User: The target is Addiction module antidote protein, HigA family, from Bacteroidota.

Target sequence: MKTTLEIIKGIHPGKIVERELLKKNINKRQFAIAIGEHPQTLGAIIKGNRRMNVELSLKIEEKLQLEEGFLMTLQVFYDLKQAKKINQLKPDISKLRKGLFWDTTFDKIDWQQMKVAVIKRVFSRGTEEEKEEITRFYGKDIVEKIKLIKHQL

Starting minibinder: QALGAEDFSKEDLKELARMIRKRVEEALKVFLENEGVEYTERDIRQLMREAFNKLFSDEELQQAFARVLDQ

Advisor: None of the binders here has been made or tested, so every structure and binding effect is a prediction.

User: What does A27->I + L28->F + L55->V do to the binder?

Advisor: It is predicted to bind much more weakly, and the start remains the running best. In binder helix 1, A27 sits against target I7 and F77, and L28 against target F77, L80 and I86. L55, in helix 2, only grazes the target. Enlarging two neighbors may crowd the hydrophobic patch, but the variant has no reliable pose to confirm this.

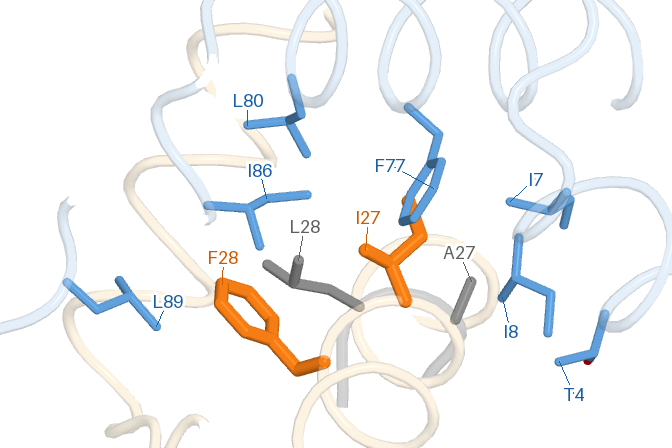
A27->I + L28->F overlaid on the earlier pose near target I7, F77 and L80, with old side chains gray, new ones orange and target residues blue. Only one of the repeated predictions is pictured each time, with dashes for its possible hydrogen bonds; some don't hold up in repeat predictions, and the text doesn't count them.

User: What about R21->K + K54->F?

Advisor: The pair underperforms badly in silico and is dropped. Binder R21 has no steady contact, while K54 hydrogen-bonds to the backbone of target R51. A phenylalanine side chain cannot donate that bond, a possible cost, though the new arrangement is uncertain.

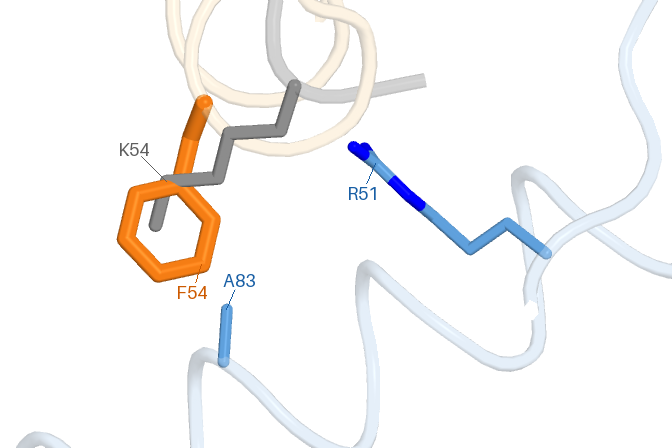
K54->F near target R51 and A83.

User: And M19->L + L47->A?

Advisor: This is predicted to impair binding severely, so the start stays. Binder M19 rests on target E68, and L47 reaches from helix 2 to target L80, K85 and L89. Alanine is probably too short to span those three, but there is no dependable model of the complex, and either substitution could matter.

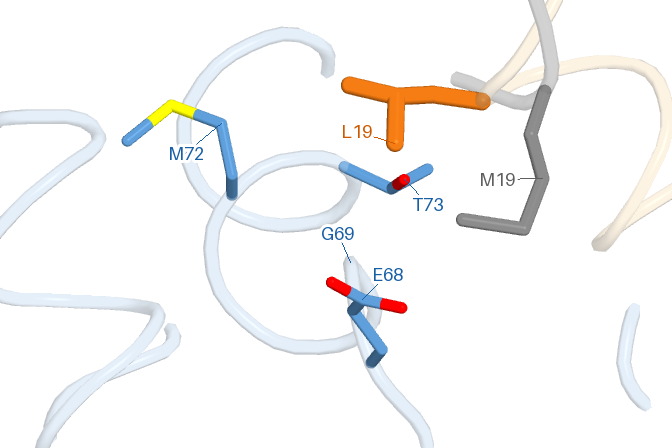
M19->L near target E68, G69, M72 and T73.

User: How does Q1->Y + G4->N + V24->S fare?

Advisor: It is predicted to bind far more weakly and is set aside. Of the three binder positions, only V24 holds a steady contact, with target T73 and V76. Serine would put a smaller, polar group where valine offers a nonpolar surface. That is only a plausible explanation, since the variant cannot be placed with confidence.

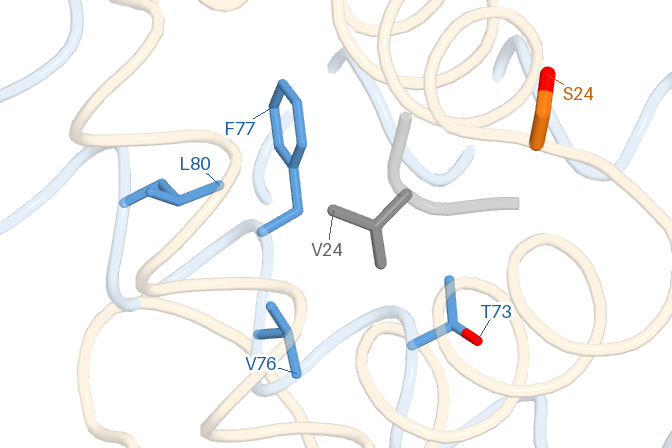
V24->S on the earlier pose, near target T73, V76, F77 and L80.

User: What happens with D43->N + L55->F?

Advisor: Binding is predicted to suffer greatly, and neither is kept. Binder D43 touches target L89, and L55 brushes target R51, V76 and D79. The substitutions remove a charge and add a bulky ring to helix 2. With the pose unresolved, the contacts do not explain the loss.

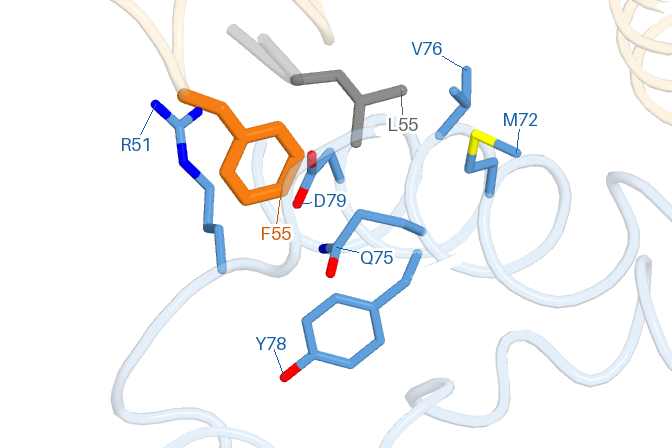
L55->F on the earlier pose, near target R51, Q75, V76 and D79.

User: What does M19->S + D43->S + F56->L give?

Advisor: It underperforms the running best in silico and is discarded. Binder M19, D43 and loop residue F56 contact target E68, L89 and M72 respectively, and none of their smaller replacements keeps a steady contact. Binder V30 picks up target I8, which apparently does not make up for the lost packing.

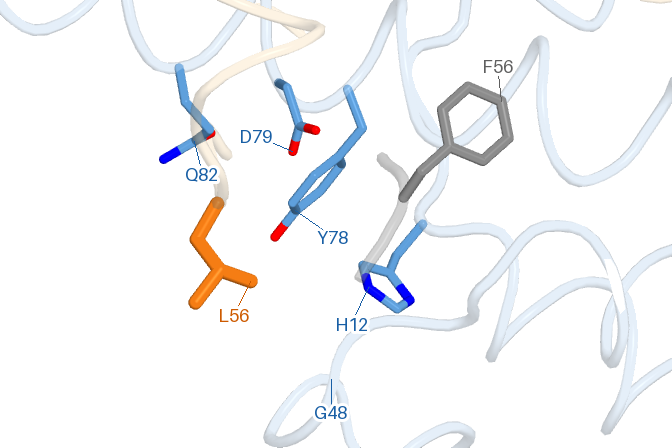
F56->L with the old binder overlaid on the new pose, near target H12, Y78, D79 and Q82.

User: And A27->W + Y39->M + F65->Y?

Advisor: The prediction is much weaker binding, so the start holds. Binder Y39 hardly reaches target L89, and F65 in helix 3 has no lasting contact. A27 is close against target I7 and F77, where tryptophan may be too large, although no trustworthy pose shows a clash.

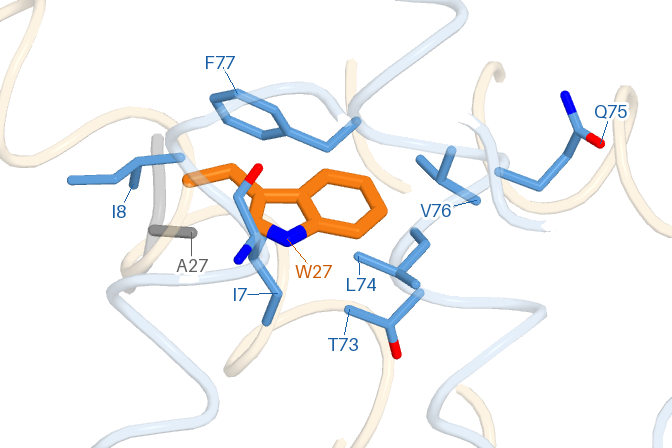
A27->W on the earlier pose, near target I7, I8, T73 and F77.

User: How about L28->V + F31->L + L55->Q?

Advisor: These are predicted to impair binding heavily and are not kept. Binder F31 lies against target I8, F77, K81 and I86, sharing F77 and I86 with binder L28. Shrinking both could leave this patch underfilled. Glutamine also makes binder position 55 polar, and the uncertain model cannot separate these effects.

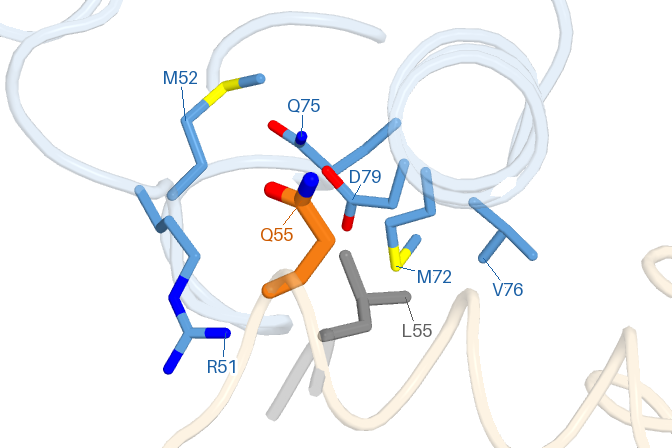
L55->Q on the earlier pose, near target R51, Q75, V76 and D79.

User: What comes of D12->Q + R23->N + L55->N?

Advisor: The variant falls far short in silico and is dropped. Binder D12 has no steady partner and L55 only a marginal contact, but R23 forms a salt bridge with target E67. Asparagine lacks both the charge and the reach for it. That may contribute, though no clear pose emerges.

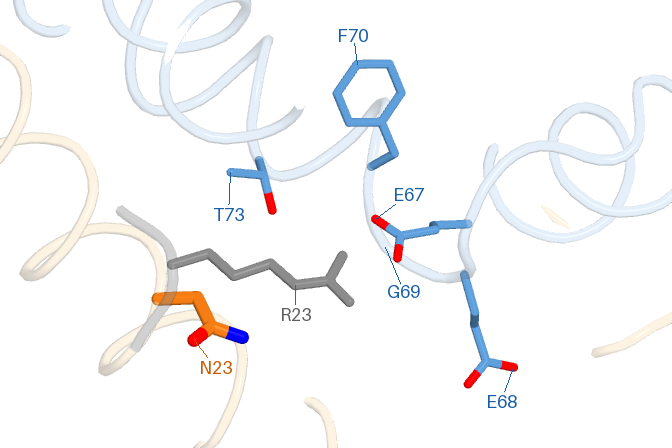
R23->N on the earlier pose, near target E67, E68 and F70.

User: And R23->A + Q63->E?

Advisor: It is predicted to bind much more weakly, leaving the running best unchanged. Alanine cannot pair with target E67 either, and binder Q63 has no steady contact to lose. This points toward the salt bridge mattering, but the pose is unreliable and the added negative charge could also count.

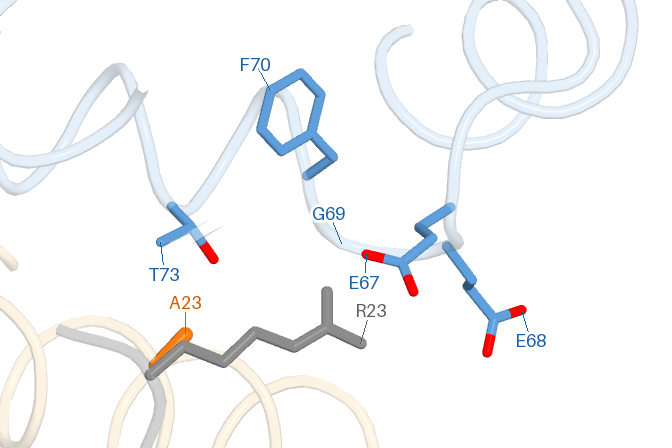
R23->A on the earlier pose, near target E67, F70 and T73.

User: What is the effect of A5->N + F31->M + L61->I?

Advisor: Together they are predicted to impair binding sharply, and all are discarded. Binder A5 touches target E55, and L61 in helix 3 touches target V54. Methionine at 31 would trade a flat ring for a flexible chain against target I8, F77, K81 and I86. It may fill that space less well, though the new contacts are unknown.

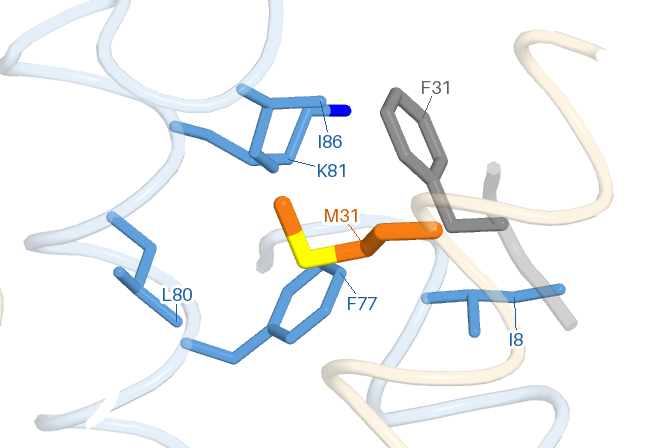
F31->M on the earlier pose, near target I8, F77, K81 and I86.

User: What about A2->I + L61->Y?

Advisor: This underperforms by a wide margin in silico and is not carried forward. Binder A2 makes no steady contact. Tyrosine might fit poorly where binder L61 meets target V54, but without a credible pose the cause stays open.

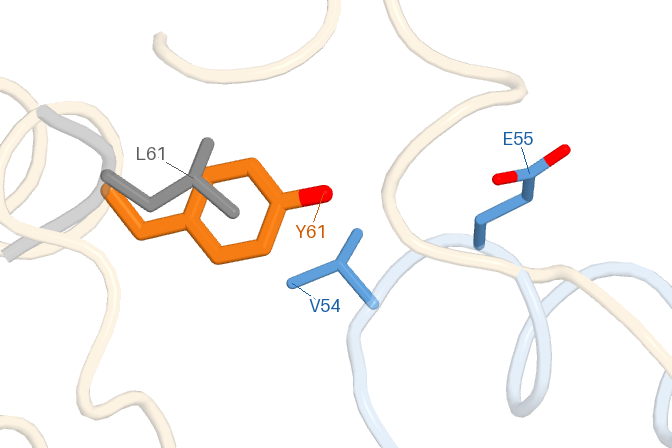
L61->Y on the earlier pose, near target V54 and E55.

User: And Q1->K + A2->N + A27->S?

Advisor: It is predicted to bind more weakly, so the start stays. The binder's first two residues have no stable contacts. Serine at 27 is nearly alanine's size but brings a hydroxyl toward the nonpolar target I7 and F77. Burying it could be costly, although the variant's placement is in doubt.

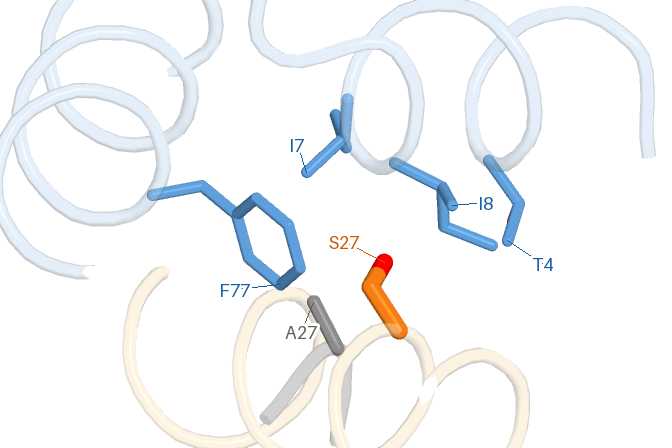
A27->S near target T4, I7, I8 and F77.

User: How does M19->Y + L32->T + R42->A do?

Advisor: Much weaker binding is predicted, and the set is dropped. Binder M19 contacts target E68, L32 contacts target L89, and R42 has no regular partner. Tyrosine adds bulk, while threonine is shorter than leucine and less suited to a helix. The model is too uncertain to say which matters.

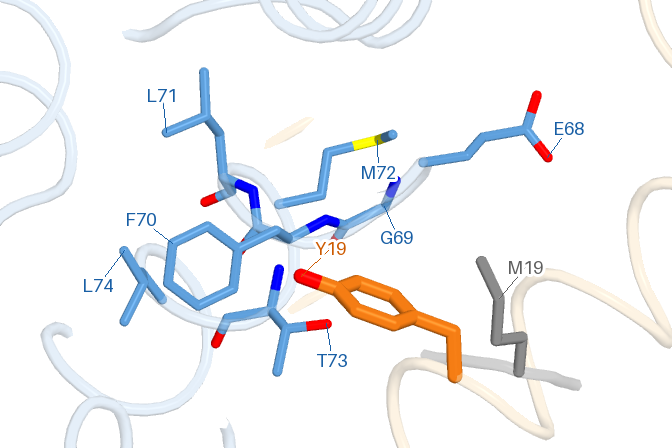
M19->Y on the earlier pose, near target E68, G69, M72 and T73.

User: What does E15->R + F31->Y + L55->T do?

Advisor: It is predicted to bind much more tightly and becomes the running best. Binder E15 has no steady contact, whereas R15, with the opposite charge, forms a salt bridge with target E68. Y31 keeps the ring's contacts with target I8, F77, K81 and I86.

Where binder L55 only skims the surface, T55 nestles against target Q75 and V76 and hydrogen-bonds to target D79. Threonine's methyl and hydroxyl seem to suit this mixed surface. Elsewhere, binder E35 gains a salt bridge with target K90, and binder L47 gains target I86 as L28 loses it. No one substitution can take the credit.

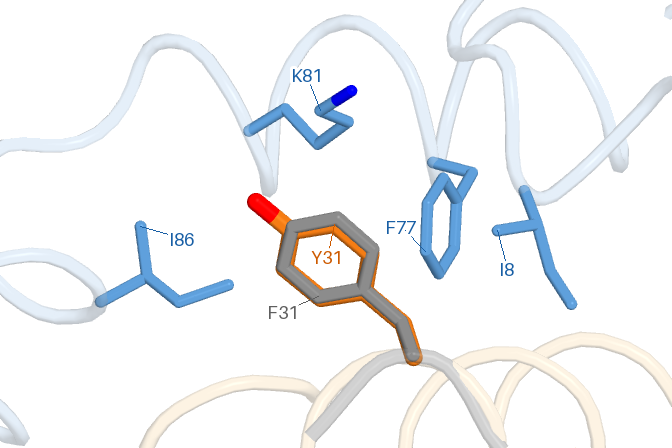
F31->Y with the old binder overlaid on the new pose, near target I8, F77, K81 and I86.

User: From that design, what about R23->S + E26->R + L28->F?

Advisor: It underperforms the running best heavily in silico and is discarded. Serine cannot keep binder R23's salt bridge with target E67. Phenylalanine may crowd the spot where binder L28 meets target F77 and L80, and the charge flips at binder E26, which grazes target T4. No reliable pose distinguishes these possibilities.

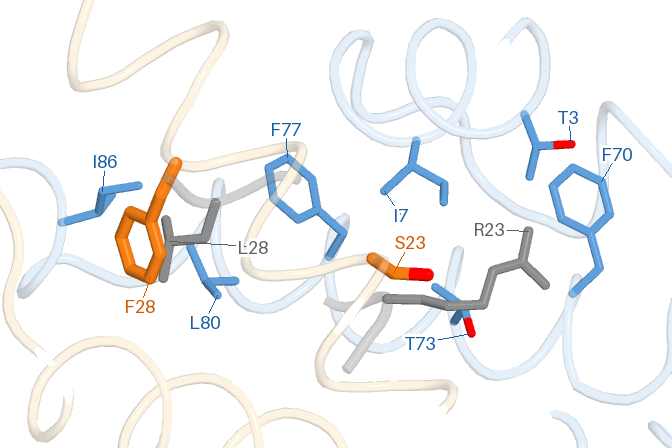
R23->S + L28->F on the earlier pose, near target F70, T73, F77 and L80.

User: And R23->G + V30->Y + E50->Y?

Advisor: These are predicted to impair binding greatly, so the running best stands. Glycine gives up the pairing with target E67 and tends to destabilize helices. Large rings replace binder V30, lightly touching target I8, and binder E50, which lies against the positively charged target K85. Any of these could hurt, and the new contacts are unresolved.

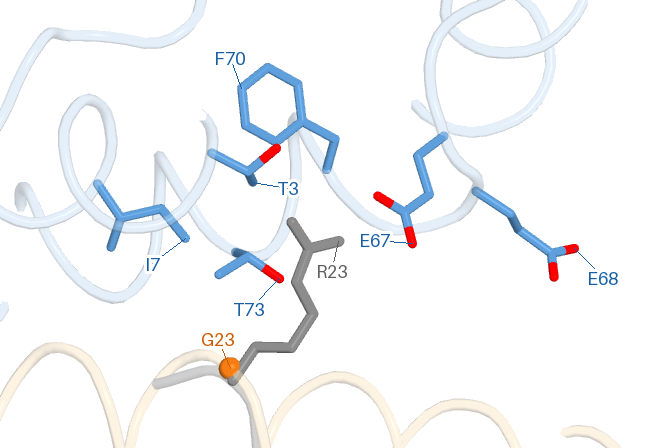
R23->G on the earlier pose, near target E67, E68, F70 and T73.

User: What happens with L28->I + E38->S?

Advisor: The pair is predicted to improve binding and is carried forward. Binder I28 keeps target F77 and L80 and regains target I86. In the binder's loop, E38 touches target Q112 but sits near the like-charged target D110. S38 removes that likely repulsion, lies against target F137 and makes two hydrogen bonds to its backbone, one from its own backbone.

Binder Y31 also gains a hydrogen bond to target N87, and binder E26 settles on target T4, while binder E35 and V37 lose their contacts with target K90. The two substitutions' shares cannot be separated.

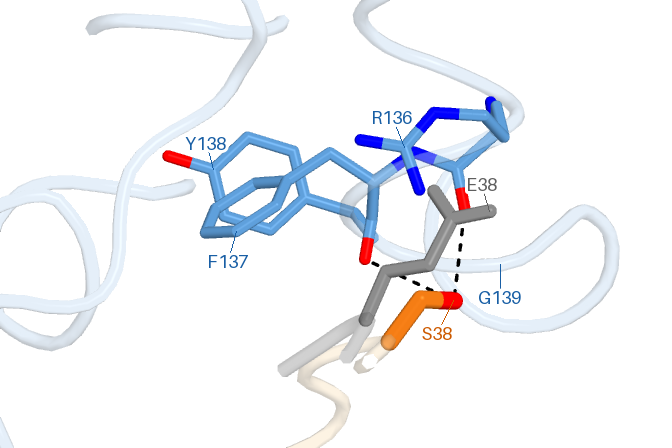
E38->S with the old binder overlaid on the new pose, near target R136, F137, Y138 and G139.

User: Which design is best overall?

Advisor: The one carrying E15->R + L28->I + F31->Y + E38->S + L55->T. It is predicted to bind much more tightly than the start, with a confidently modelled interface.

Final sequence: QALGAEDFSKEDLKRLARMIRKRVEEAIKVYLENEGVSYTERDIRQLMREAFNKTFSDEELQQAFARVLDQ

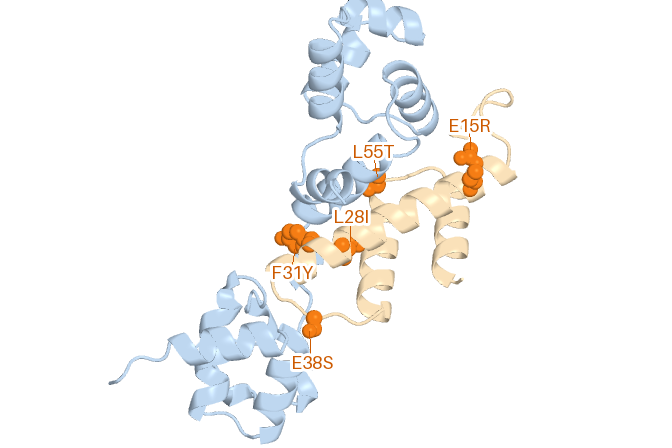
The whole final complex, with the target pale blue, the binder pale orange and side chains that differ from the start as orange spheres.

User: What does this target want from a binder?

Advisor: The predictions favor a closely fitted hydrophobic core, though every round combines substitutions, so single-position preferences are inferences. Binder helix 1 carries much of it: valine at 24 on target V76, a small alanine at 27 on target I7 and F77, isoleucine at 28 on target F77, L80 and I86, and an aromatic ring at 31 between target I8, F77, K81 and I86. Binder L32 and L47 cover target L89, while F56 and L61 meet target V54.

Around that core, the predictions favor matched polar groups: binder arginines at 15 and 23 for target E68 and E67, glutamate at 50 for target K85, threonine at 55 for target D79, and serine at 38 for the backbone of target F137.

They argue against bulk or polarity at binder position 27, phenylalanine at 28, losing the ring at 31 or the arginine at 23, trimming the side chains at 24, 47 or 56, and placing a negative charge beside target D110.